# Fitting a nanobody to a helix and its flanking loops on a histidine phosphatase

The site on this target, a histidine phosphatase family protein from Pseudomonadota, poses a problem of mixed chemistry. Aliphatic side chains lie beside acids, an amide and exposed backbone, so a binder must cover the greasy parts without stranding the polar ones. All structures and binding effects here are model predictions, and experiments might disagree.

Target sequence: MTGILFLRHGPTDWNAEGRVQGQTDVPLNDAGRRSVRTWRLPHYAADWEWHASPLQRAVETAVLLGADPAHLKLDDRLKEIDWGDWEGAILKKLRAEQGETLRRIEARGLDMAPPNGESPRQLTERLAGWLAEAAARRRDICTVCHAGVLRGAYTLATGWDMRRAAPLERGHAWAHLYTLAEDGALTPEALNIRLAASEPPSGYDR

Starting nanobody: EVQLVESGGGLVQAGGSLRLSCVASGITINSSFNAWYRQPPGNERDWVATILPGGTIYADSVKGRFTVSRDNAKNTLYLQMNSLEPEDTATYYCWDQKGQIWGQGTLVTVSS

In silico complex, binder last:
Amino acid sequence: MTGILFLRHGPTDWNAEGRVQGQTDVPLNDAGRRSVRTWRLPHYAADWEWHASPLQRAVETAVLLGADPAHLKLDDRLKEIDWGDWEGAILKKLRAEQGETLRRIEARGLDMAPPNGESPRQLTERLAGWLAEAAARRRDICTVCHAGVLRGAYTLATGWDMRRAAPLERGHAWAHLYTLAEDGALTPEALNIRLAASEPPSGYDR
Amino acid sequence: EVQLVESGGGLVQAGGSLRLSCVASGITINSSFNAWYRQPPGNERDWVATILPGGTIYADSVKGRFTVSRDNAKNTLYLQMNSLEPEDTATYYCWDQKGQIWGQGTLVTVSS
């Protein structure tokens, strides 16, 4: 049994603009870099093995938090959900234009799939594969990832179907500690760990 | 063959400047993130700076004195080192994430 800490990358311009990011490789903005520099990881994670999504917003967040770039383990299975045709769109505007169609897609929960994208179920499947490999390393792990991956980890741990609200903070400056079993199973240990003493960034996402 | 070759090291007086170069071959440097490291004599290799498409990050000990840049046409990473101090004495290495490779290093000696 080992510990695994999940946290989301710092703020980007697309967060501030309400744009759907997905696997588009949007960088941190300057306010995001300043925000991440104020974050403090729990003491117990100071020497944990660093993993991250290869998307630059996650890599830069990890390095700003103290990850050595040469020892940072990147894995494509930690990337954000592929939002397909929705990437770059202003979410509020997309909902206004496609109303009922978008609501029907979103109502599918785990099986929601944006056009030419992936479902949360597909994300949980790739995440489960990564967790099994990570567990075999028998190391305590700190992972910088994305809101969709935070949702995926919670789903794997609890059986949440994404059809109702969950008590999970998915915004910036929050971290979530799980116990990682040798078979890759997650158990919630301490969710909603606040990394910053200040107010959350104004671009807090859903 | 993928290779990184550092150059530009040497002896410099405290307060001086040097520019290091890291020429990549067999890999395109602008398609990944890169870092500079240094290894002081008898010590472990320390991170110095990272360059990503969206920006650069520096270790606190070099911030404001060192600048990383890339020249895509020359497939070359640079480290401009200003206001050098004796504590900056080290072998400097470049590193490329995509190739997971190190250069062979270039020695910088800062005399007091």

Numbering is sequential along each chain, without an antibody scheme. At the start, the binder's CDR2 lies along the target helix bearing Gln56, Val59, Glu60, Val63 and Leu64, while its framework meets the target loop around Pro69. Each mutant is compared with the template, the best design up to that point.

## 1. p.Ile29Leu, p.Phe33Leu and p.Gly54Thr

Together, these edits seem to hurt predicted binding badly. In the template, CDR1 Phe33 covers target Val59 and Leu74, the backbone of CDR2 Gly54 hydrogen-bonds to target Arg33 and Gln56, and CDR1 Ile29 has no regular partner. The mutant cannot be placed reliably, so the cause is unresolved and the template stays.

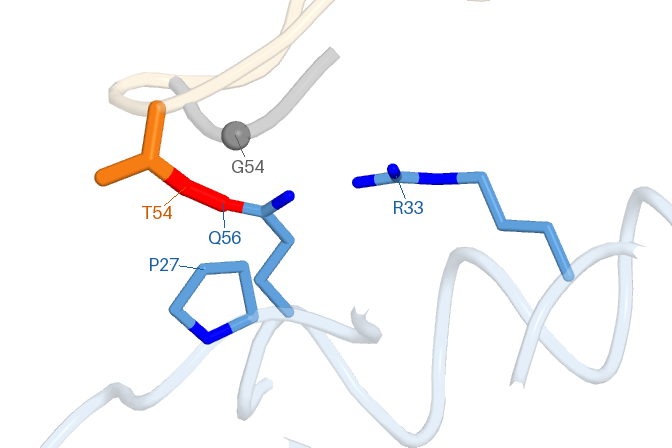
The p.Gly54Thr edit near target Pro27, Arg33 and Gln56, with the old side chain gray, the new one orange and target residues blue. Dashes in these pictures mark polar contacts in a single prediction; the text counts only contacts that most of the models share.

## 2. p.Pro53Val, p.Gly54Arg and p.Ile57Leu

The predicted change for this CDR2 trio is a large decrease in binding. Binder Pro53 had rested against target Gln56, and Ile57 against target Glu60, Val63 and Leu64. An arginine near target Arg33 could be repelled, but without a dependable model that is conjecture. None is kept.

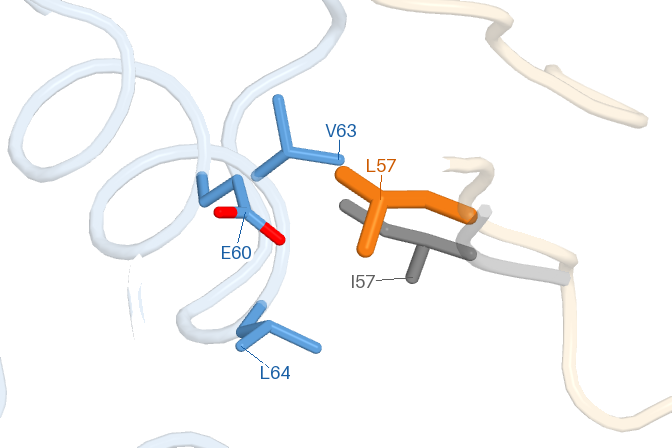
The p.Ile57Leu edit beside target Glu60, Val63 and Leu64.

## 3. p.Pro53Leu, p.Gly55Trp and p.Ile57Val

On this prediction, the edits would make binding much weaker. Binder Gly55 only grazes target Arg33, and an indole there may crowd CDR2, while valine shortens position 57's reach toward the helix. No trustworthy complex emerges to test either idea, and the set is dropped.

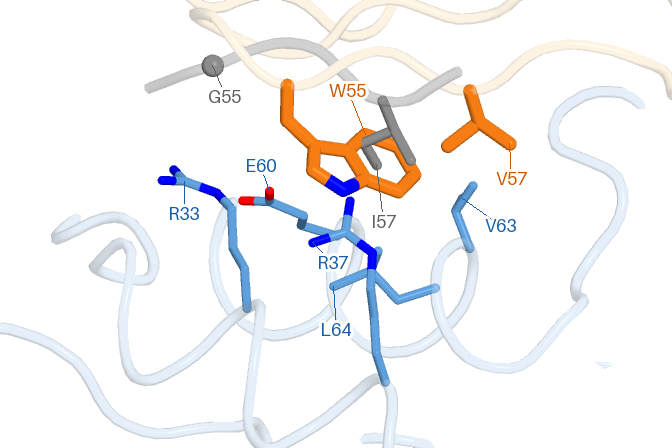
The p.Ile57Val and p.Gly55Trp edits with target Arg33, Glu60, Val63 and Leu64.

## 4. p.Phe33Gly, p.Gly55Asp and p.Gln97Lys

This mutant is expected to hold the target far less well than the template. Binder Phe33 and CDR3 Gln97 both leaned on target Leu74; the edits remove a ring there and bring in a charge, with another added in CDR2. Lost hydrophobic cover is plausible, though the binding mode is uncertain. The template stands.

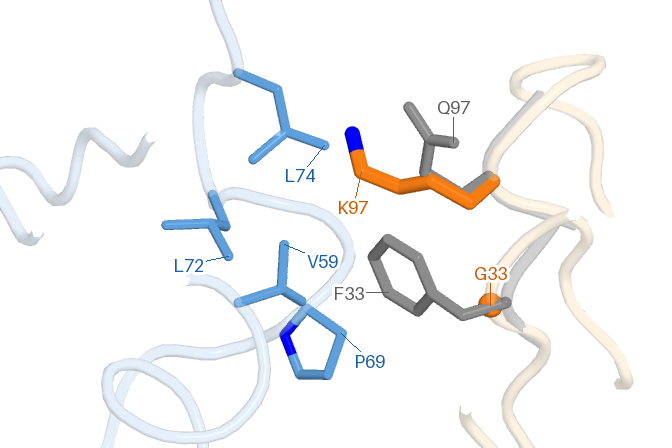
The p.Gln97Lys and p.Phe33Gly edits, laid onto the template's pose, near target Val59, Pro69 and Leu74.

## 5. p.Pro53Lys, p.Gly54Thr and p.Gly55Thr

With these edits, computed affinity climbs. Binder Thr54 keeps the backbone hydrogen bond to target Gln56 and adds one from its side chain, though the bond to Arg33 goes. Binder Thr55 now bonds to that arginine and touches target Pro27, while Lys53 merely brushes target Asp25 and Gln56.

Small hydroxyl-bearing residues appear to suit this polar patch, but the credit cannot be divided. Evidently p.Gly54Thr, also in mutant 1, is not ruinous in every setting. All three edits enter the template.

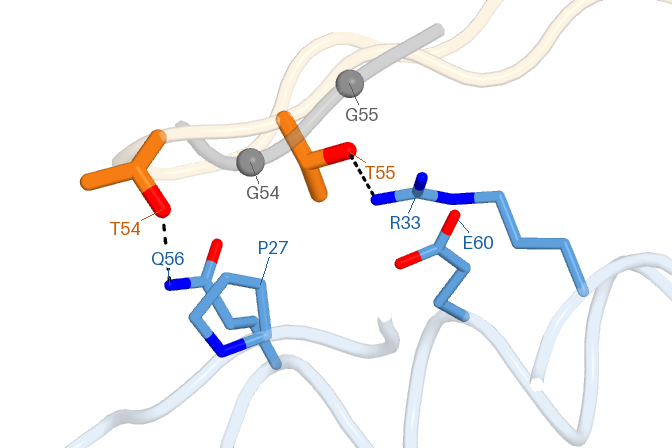
The p.Gly54Thr and p.Gly55Thr edits facing target Pro27, Arg33 and Gln56.

## 6. p.Leu52His, p.Thr55Pro and p.Tyr58Gln

These CDR2 edits shift predicted binding sharply for the worse. Binder Leu52 had lain across target Gln56, Val59 and Glu60, whereas Tyr58 had no consistent contact. Proline cannot supply Thr55's hydrogen bond to target Arg33 and restricts the loop, but the mutant finds no credible pose, so blame stays shared. All are discarded.

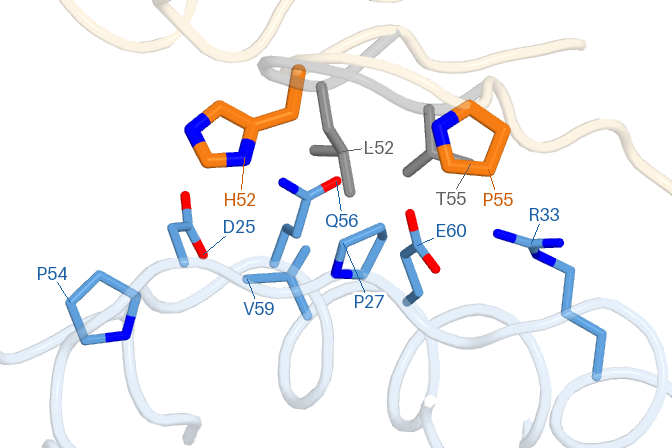
The p.Leu52His and p.Thr55Pro edits among target Pro27, Arg33, Gln56 and Val59.

## 7. p.Thr55Ser

This edit seems to matter little for predicted binding. Serine gives up the contact with target Pro27 but hydrogen-bonds to target Glu60 as well as Arg33. The methyl group looks dispensable while the hydroxyl remains. The template keeps Thr55.

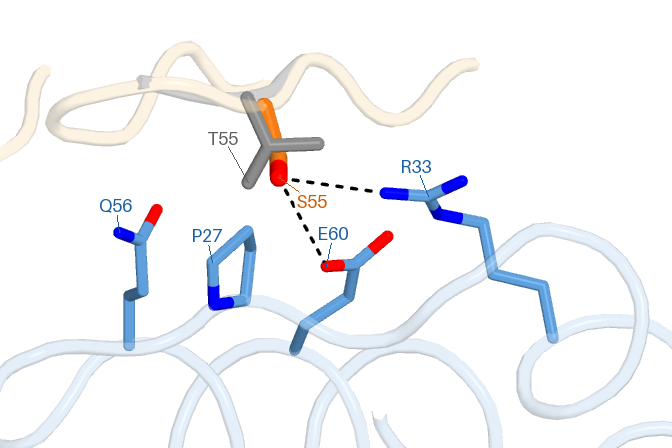
The p.Thr55Ser edit beside target Pro27, Arg33 and Glu60.

## 8. p.Thr50Ile, p.Leu52Glu and p.Thr56Ser

The computed effect of these CDR2 edits is a steep decrease in binding. Binder Ile50 gains contact with target Val63 and Pro69, but Glu52 retains only Gln56, and Ser56 loses a faint touch on target Glu60. Binder Thr54 also stops bonding to Gln56, and Ile57 leaves target Val63. A carboxylate near target Val59 and Glu60 is the likely offender, being costly to bury and open to repulsion. Nothing is carried forward.

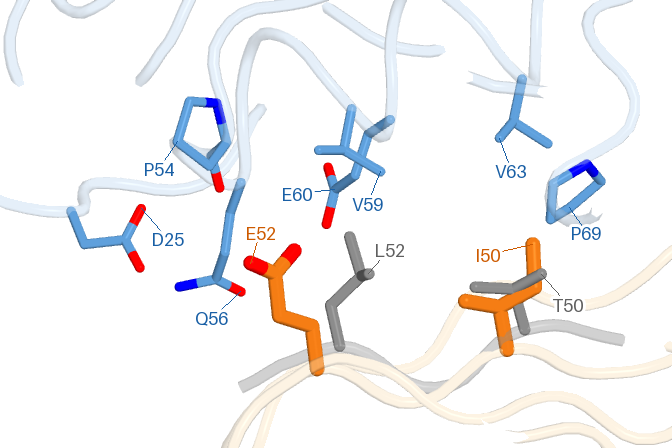
The p.Leu52Glu and p.Thr50Ile edits with target Gln56, Val59, Glu60, Val63 and Pro69.

## 9. p.Leu52Tyr

By prediction, this edit makes binding stronger. Tyrosine keeps leucine's contacts with target Gln56 and Val59, gives up Glu60, and reaches target Pro54, touching it and hydrogen-bonding to its backbone. A ring tipped with a hydroxyl apparently satisfies both kinds of chemistry here.

Nearby, binder Lys53 settles against Gln56, Phe33 reaches target Leu72, and Thr55 trades its Arg33 bond for a backbone-mediated one to Gln56. Tyr52 joins the template.

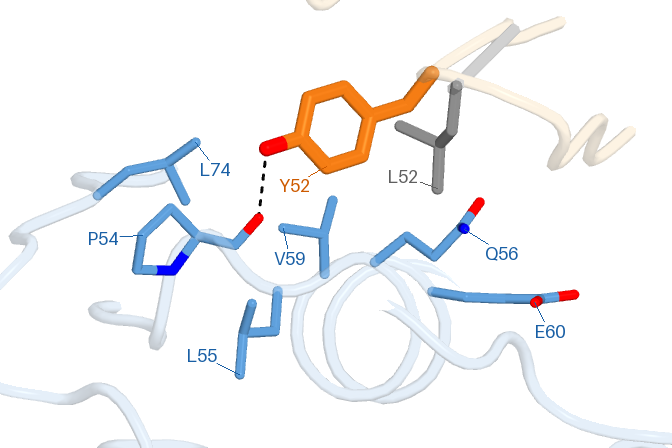
The p.Leu52Tyr edit beside target Pro54, Gln56 and Val59.

## 10. p.Lys53Phe

The binder bearing this edit is modelled as binding far worse. In the template, Lys53 now forms a salt bridge with target Asp25 and lies along Gln56. Phenylalanine offers bulk without charge, which probably suits this polar spot poorly, and no reliable complex results. Lysine stays.

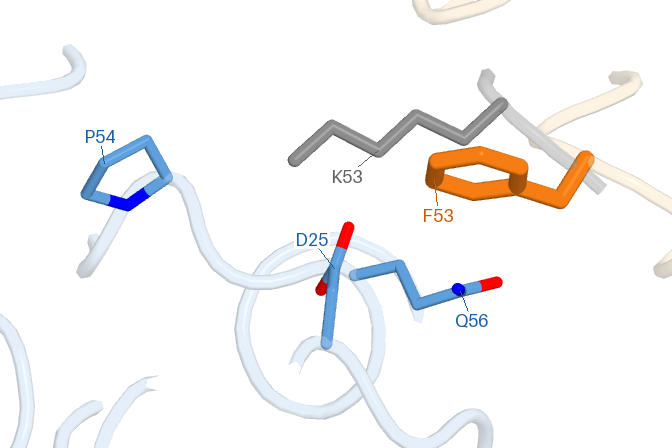
The p.Lys53Phe edit near target Asp25, Pro54 and Gln56.

## 11. p.Tyr58Gly

Here predicted affinity is roughly preserved. Binder Tyr58 only skims target Arg37, so its ring seems to contribute little. Elsewhere, binder Lys53 gains a bond to the target Pro54 backbone, while Thr55 loses its backbone bond to target Gln56 and Ile57 leaves target Leu64. The edit is not adopted.

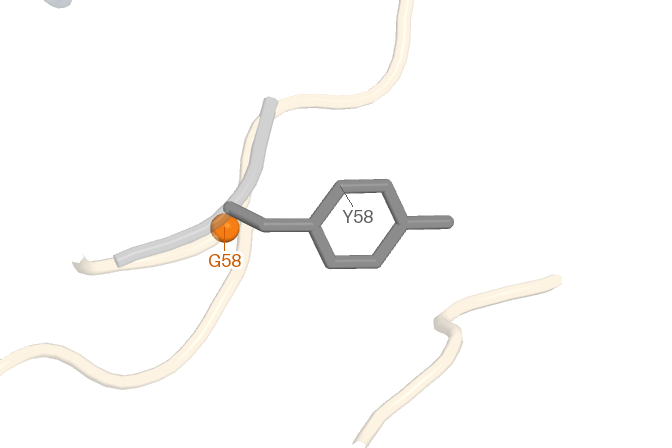
The p.Tyr58Gly edit, with no target residue close enough to be drawn.

## 12. p.Phe33Tyr

Placed in the template, this edit moves predicted binding strongly downward. Binder Phe33 sits among target Val59, Pro69, Leu72 and Leu74. Tyrosine hydrogen-bonds to the backbone of Pro69 and Leu72 but loses nonpolar contact with Val59 and Leu72. The new bonds may not repay burying a hydroxyl and disturbing the fit, so it is rejected.

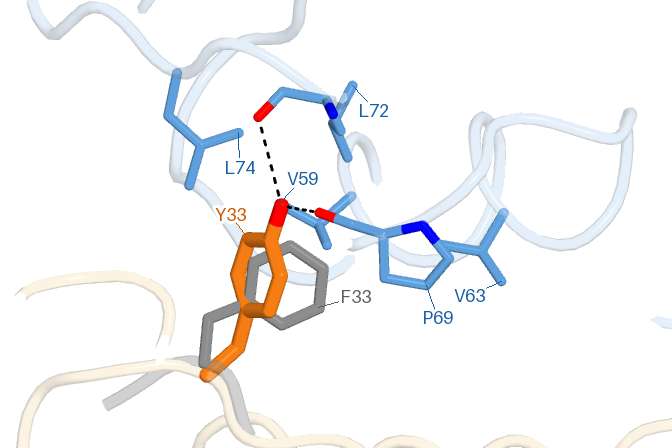
The p.Phe33Tyr edit among target Val59, Pro69, Leu72 and Leu74.

## 13. p.Asn30Lys, p.Phe33Leu and p.Gln97Asn

This combination seems to help predicted binding. Binder Leu33 keeps target Val59 and Pro69 while releasing Leu72 and Leu74. In CDR3, Gln97 had drifted out of contact, and the shorter Asn97 hydrogen-bonds to the target Leu72 backbone. CDR1 position 30 has no lasting contact either way.

Binder Lys53 also bonds to the target Pro54 backbone, while Ile57 leaves target Leu64 and Trp95 leaves Pro69. The smaller Leu33 may make room for Asn97, though no edit is isolated. All three pass into the template.

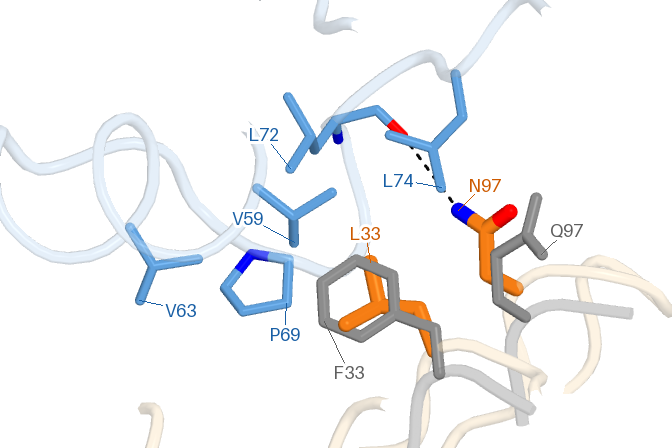
The p.Phe33Leu and p.Gln97Asn edits with target Val59, Pro69, Leu72 and Leu74.

## 14. p.Thr55Ile, p.Ile57Leu and p.Trp95Gly

The forecast for these edits is a large decrease in binding. Binder Ile55 still touches target Glu60 but forfeits threonine's hydrogen bonds to Gln56, and Gly95 abandons the CDR3 contact with target Ala70. Binder Leu57 adds target Leu64, and Thr50 meets target Pro69, but these gains apparently cannot cover the losses. The template is unchanged.

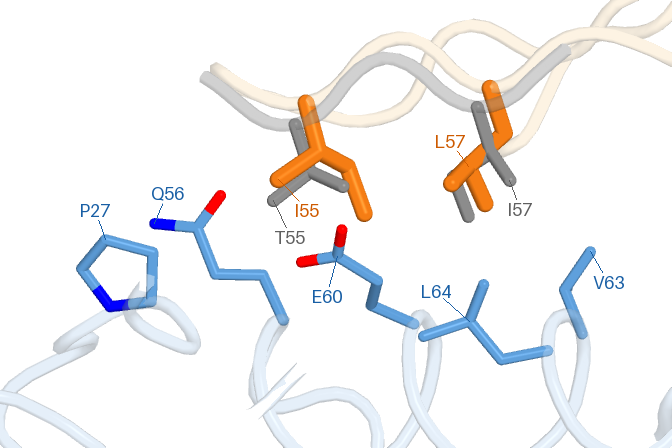
The p.Ile57Leu and p.Thr55Ile edits along target Gln56, Glu60, Val63 and Leu64.

## 15. p.Asn97His

According to the prediction, this edit leaves binding little different. Histidine retains the hydrogen bond to the target Leu72 backbone and adds contact with Leu74. Either polar side chain seems able to serve, and Asn97 remains.

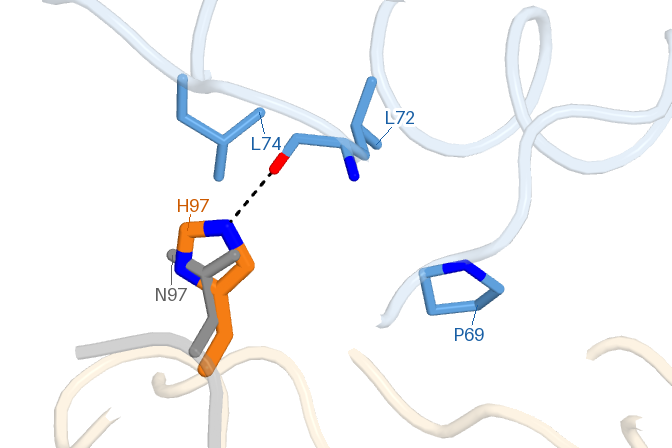
The p.Asn97His edit near target Pro69, Leu72 and Leu74.

## 16. p.Trp95Tyr

This mutant is expected to bind about as well as the template. Tyrosine covers target Ala70 as tryptophan does and bonds to its backbone, while binder Asn97 gains a bond to the target Pro69 backbone. The extra bonds bring no evident gain, perhaps because they only replace bonds to water. Trp95 is retained.

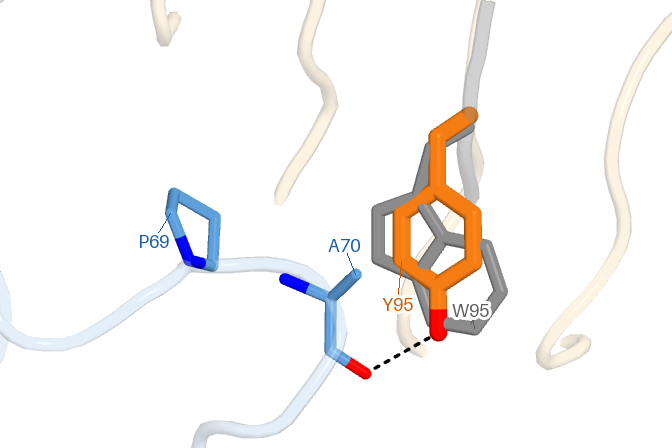
The p.Trp95Tyr edit beside target Pro69 and Ala70.

## 17. p.Leu33Phe, p.Tyr52Gly and p.Ile57Val

With these edits, modelled affinity falls steeply, and no convincing complex forms. Glycine removes the binder ring that spanned target Pro54, Gln56 and Val59, and valine trims the side chain facing target Glu60 and Val63. Since earlier templates carried Phe33, losing Tyr52 is the stronger suspect, though unproven. The set is dropped.

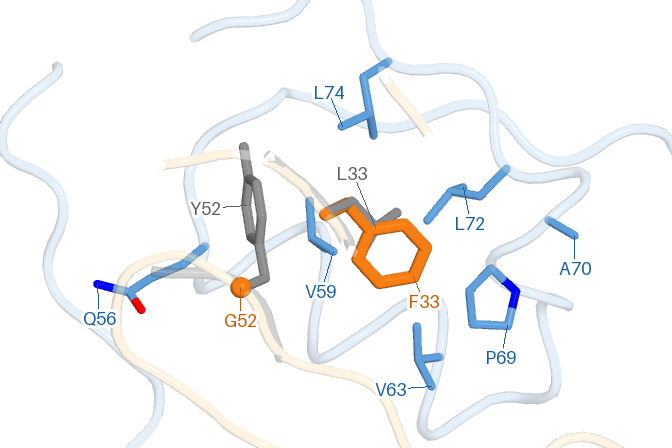
The p.Leu33Phe and p.Tyr52Gly edits, laid onto the template's pose, near target Gln56, Val59 and Pro69.

## 18. p.Tyr52Leu

This reversion shifts predicted binding unfavorably. Leucine still touches target Gln56 and Val59 but no longer reaches Pro54. Binder Lys53 loses its own bond to that backbone and Leu33 leaves target Pro69, although Thr55 draws closer to Gln56. The result mirrors mutant 9 and supports the value of tyrosine's reach, so Tyr52 stays.

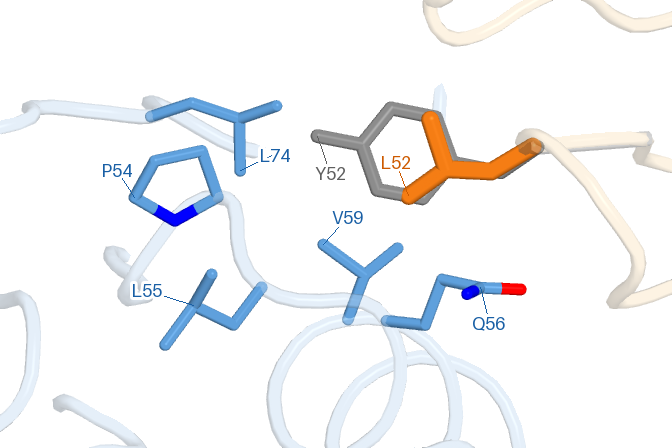
The p.Tyr52Leu edit beside target Pro54, Gln56 and Val59.

## The final design

The best design is mutant 13, which carries p.Asn30Lys, p.Phe33Leu, p.Leu52Tyr, p.Pro53Lys, p.Gly54Thr, p.Gly55Thr and p.Gln97Asn. It is predicted to bind far better than the start, with a confidently modelled interface.

Final sequence: EVQLVESGGGLVQAGGSLRLSCVASGITIKSSLNAWYRQPPGNERDWVATIYKTTTIYADSVKGRFTVSRDNAKNTLYLQMNSLEPEDTATYYCWDNKGQIWGQGTLVTVSS

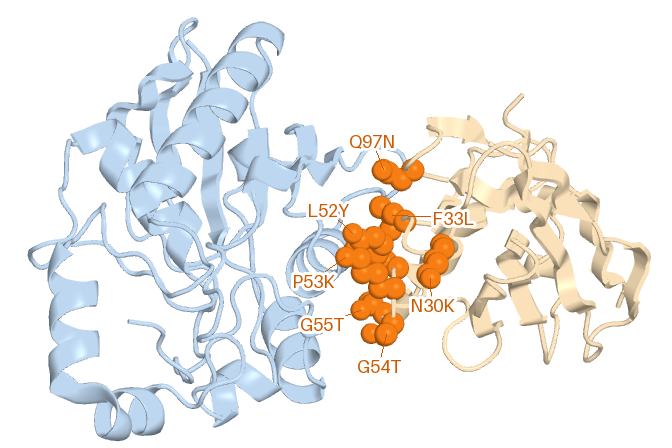
The final complex, with the target pale blue, the binder pale orange and side chains that differ from the start as orange spheres.

## What this target wants

The predictions favor a CDR2 that combines reach with polarity. Binder position 52 does best as tyrosine, covering target Val59 and bonding to the Pro54 backbone. Lysine at 53 complements target Asp25, and threonines at 54 and 55 engage target Gln56, with serine tolerated at 55 in an earlier template. Binder Ile57 covers the helix at target Val63, although it is never varied alone.

Toward the target loop, the models favor a nonpolar residue at binder position 33, asparagine or histidine at 97 for the Leu72 backbone, and an aromatic at 95 over Ala70. Framework Tyr37, Trp47 and Trp102 complete the surface against target Val63, Asp68, Pro69 and Ala70. They go untested, as does binder Lys63, which sits near the like-charged target Arg37.

The predictions argue against tyrosine at binder position 33, phenylalanine at 53 and leucine in place of Tyr52. Less certainly, since they come only in combinations, they disfavor an acid at 52 and glycine at 33, 52 or 95. Added hydrogen bonds do not guarantee a predicted gain, and seem most useful when the nonpolar fit around target Val59 survives.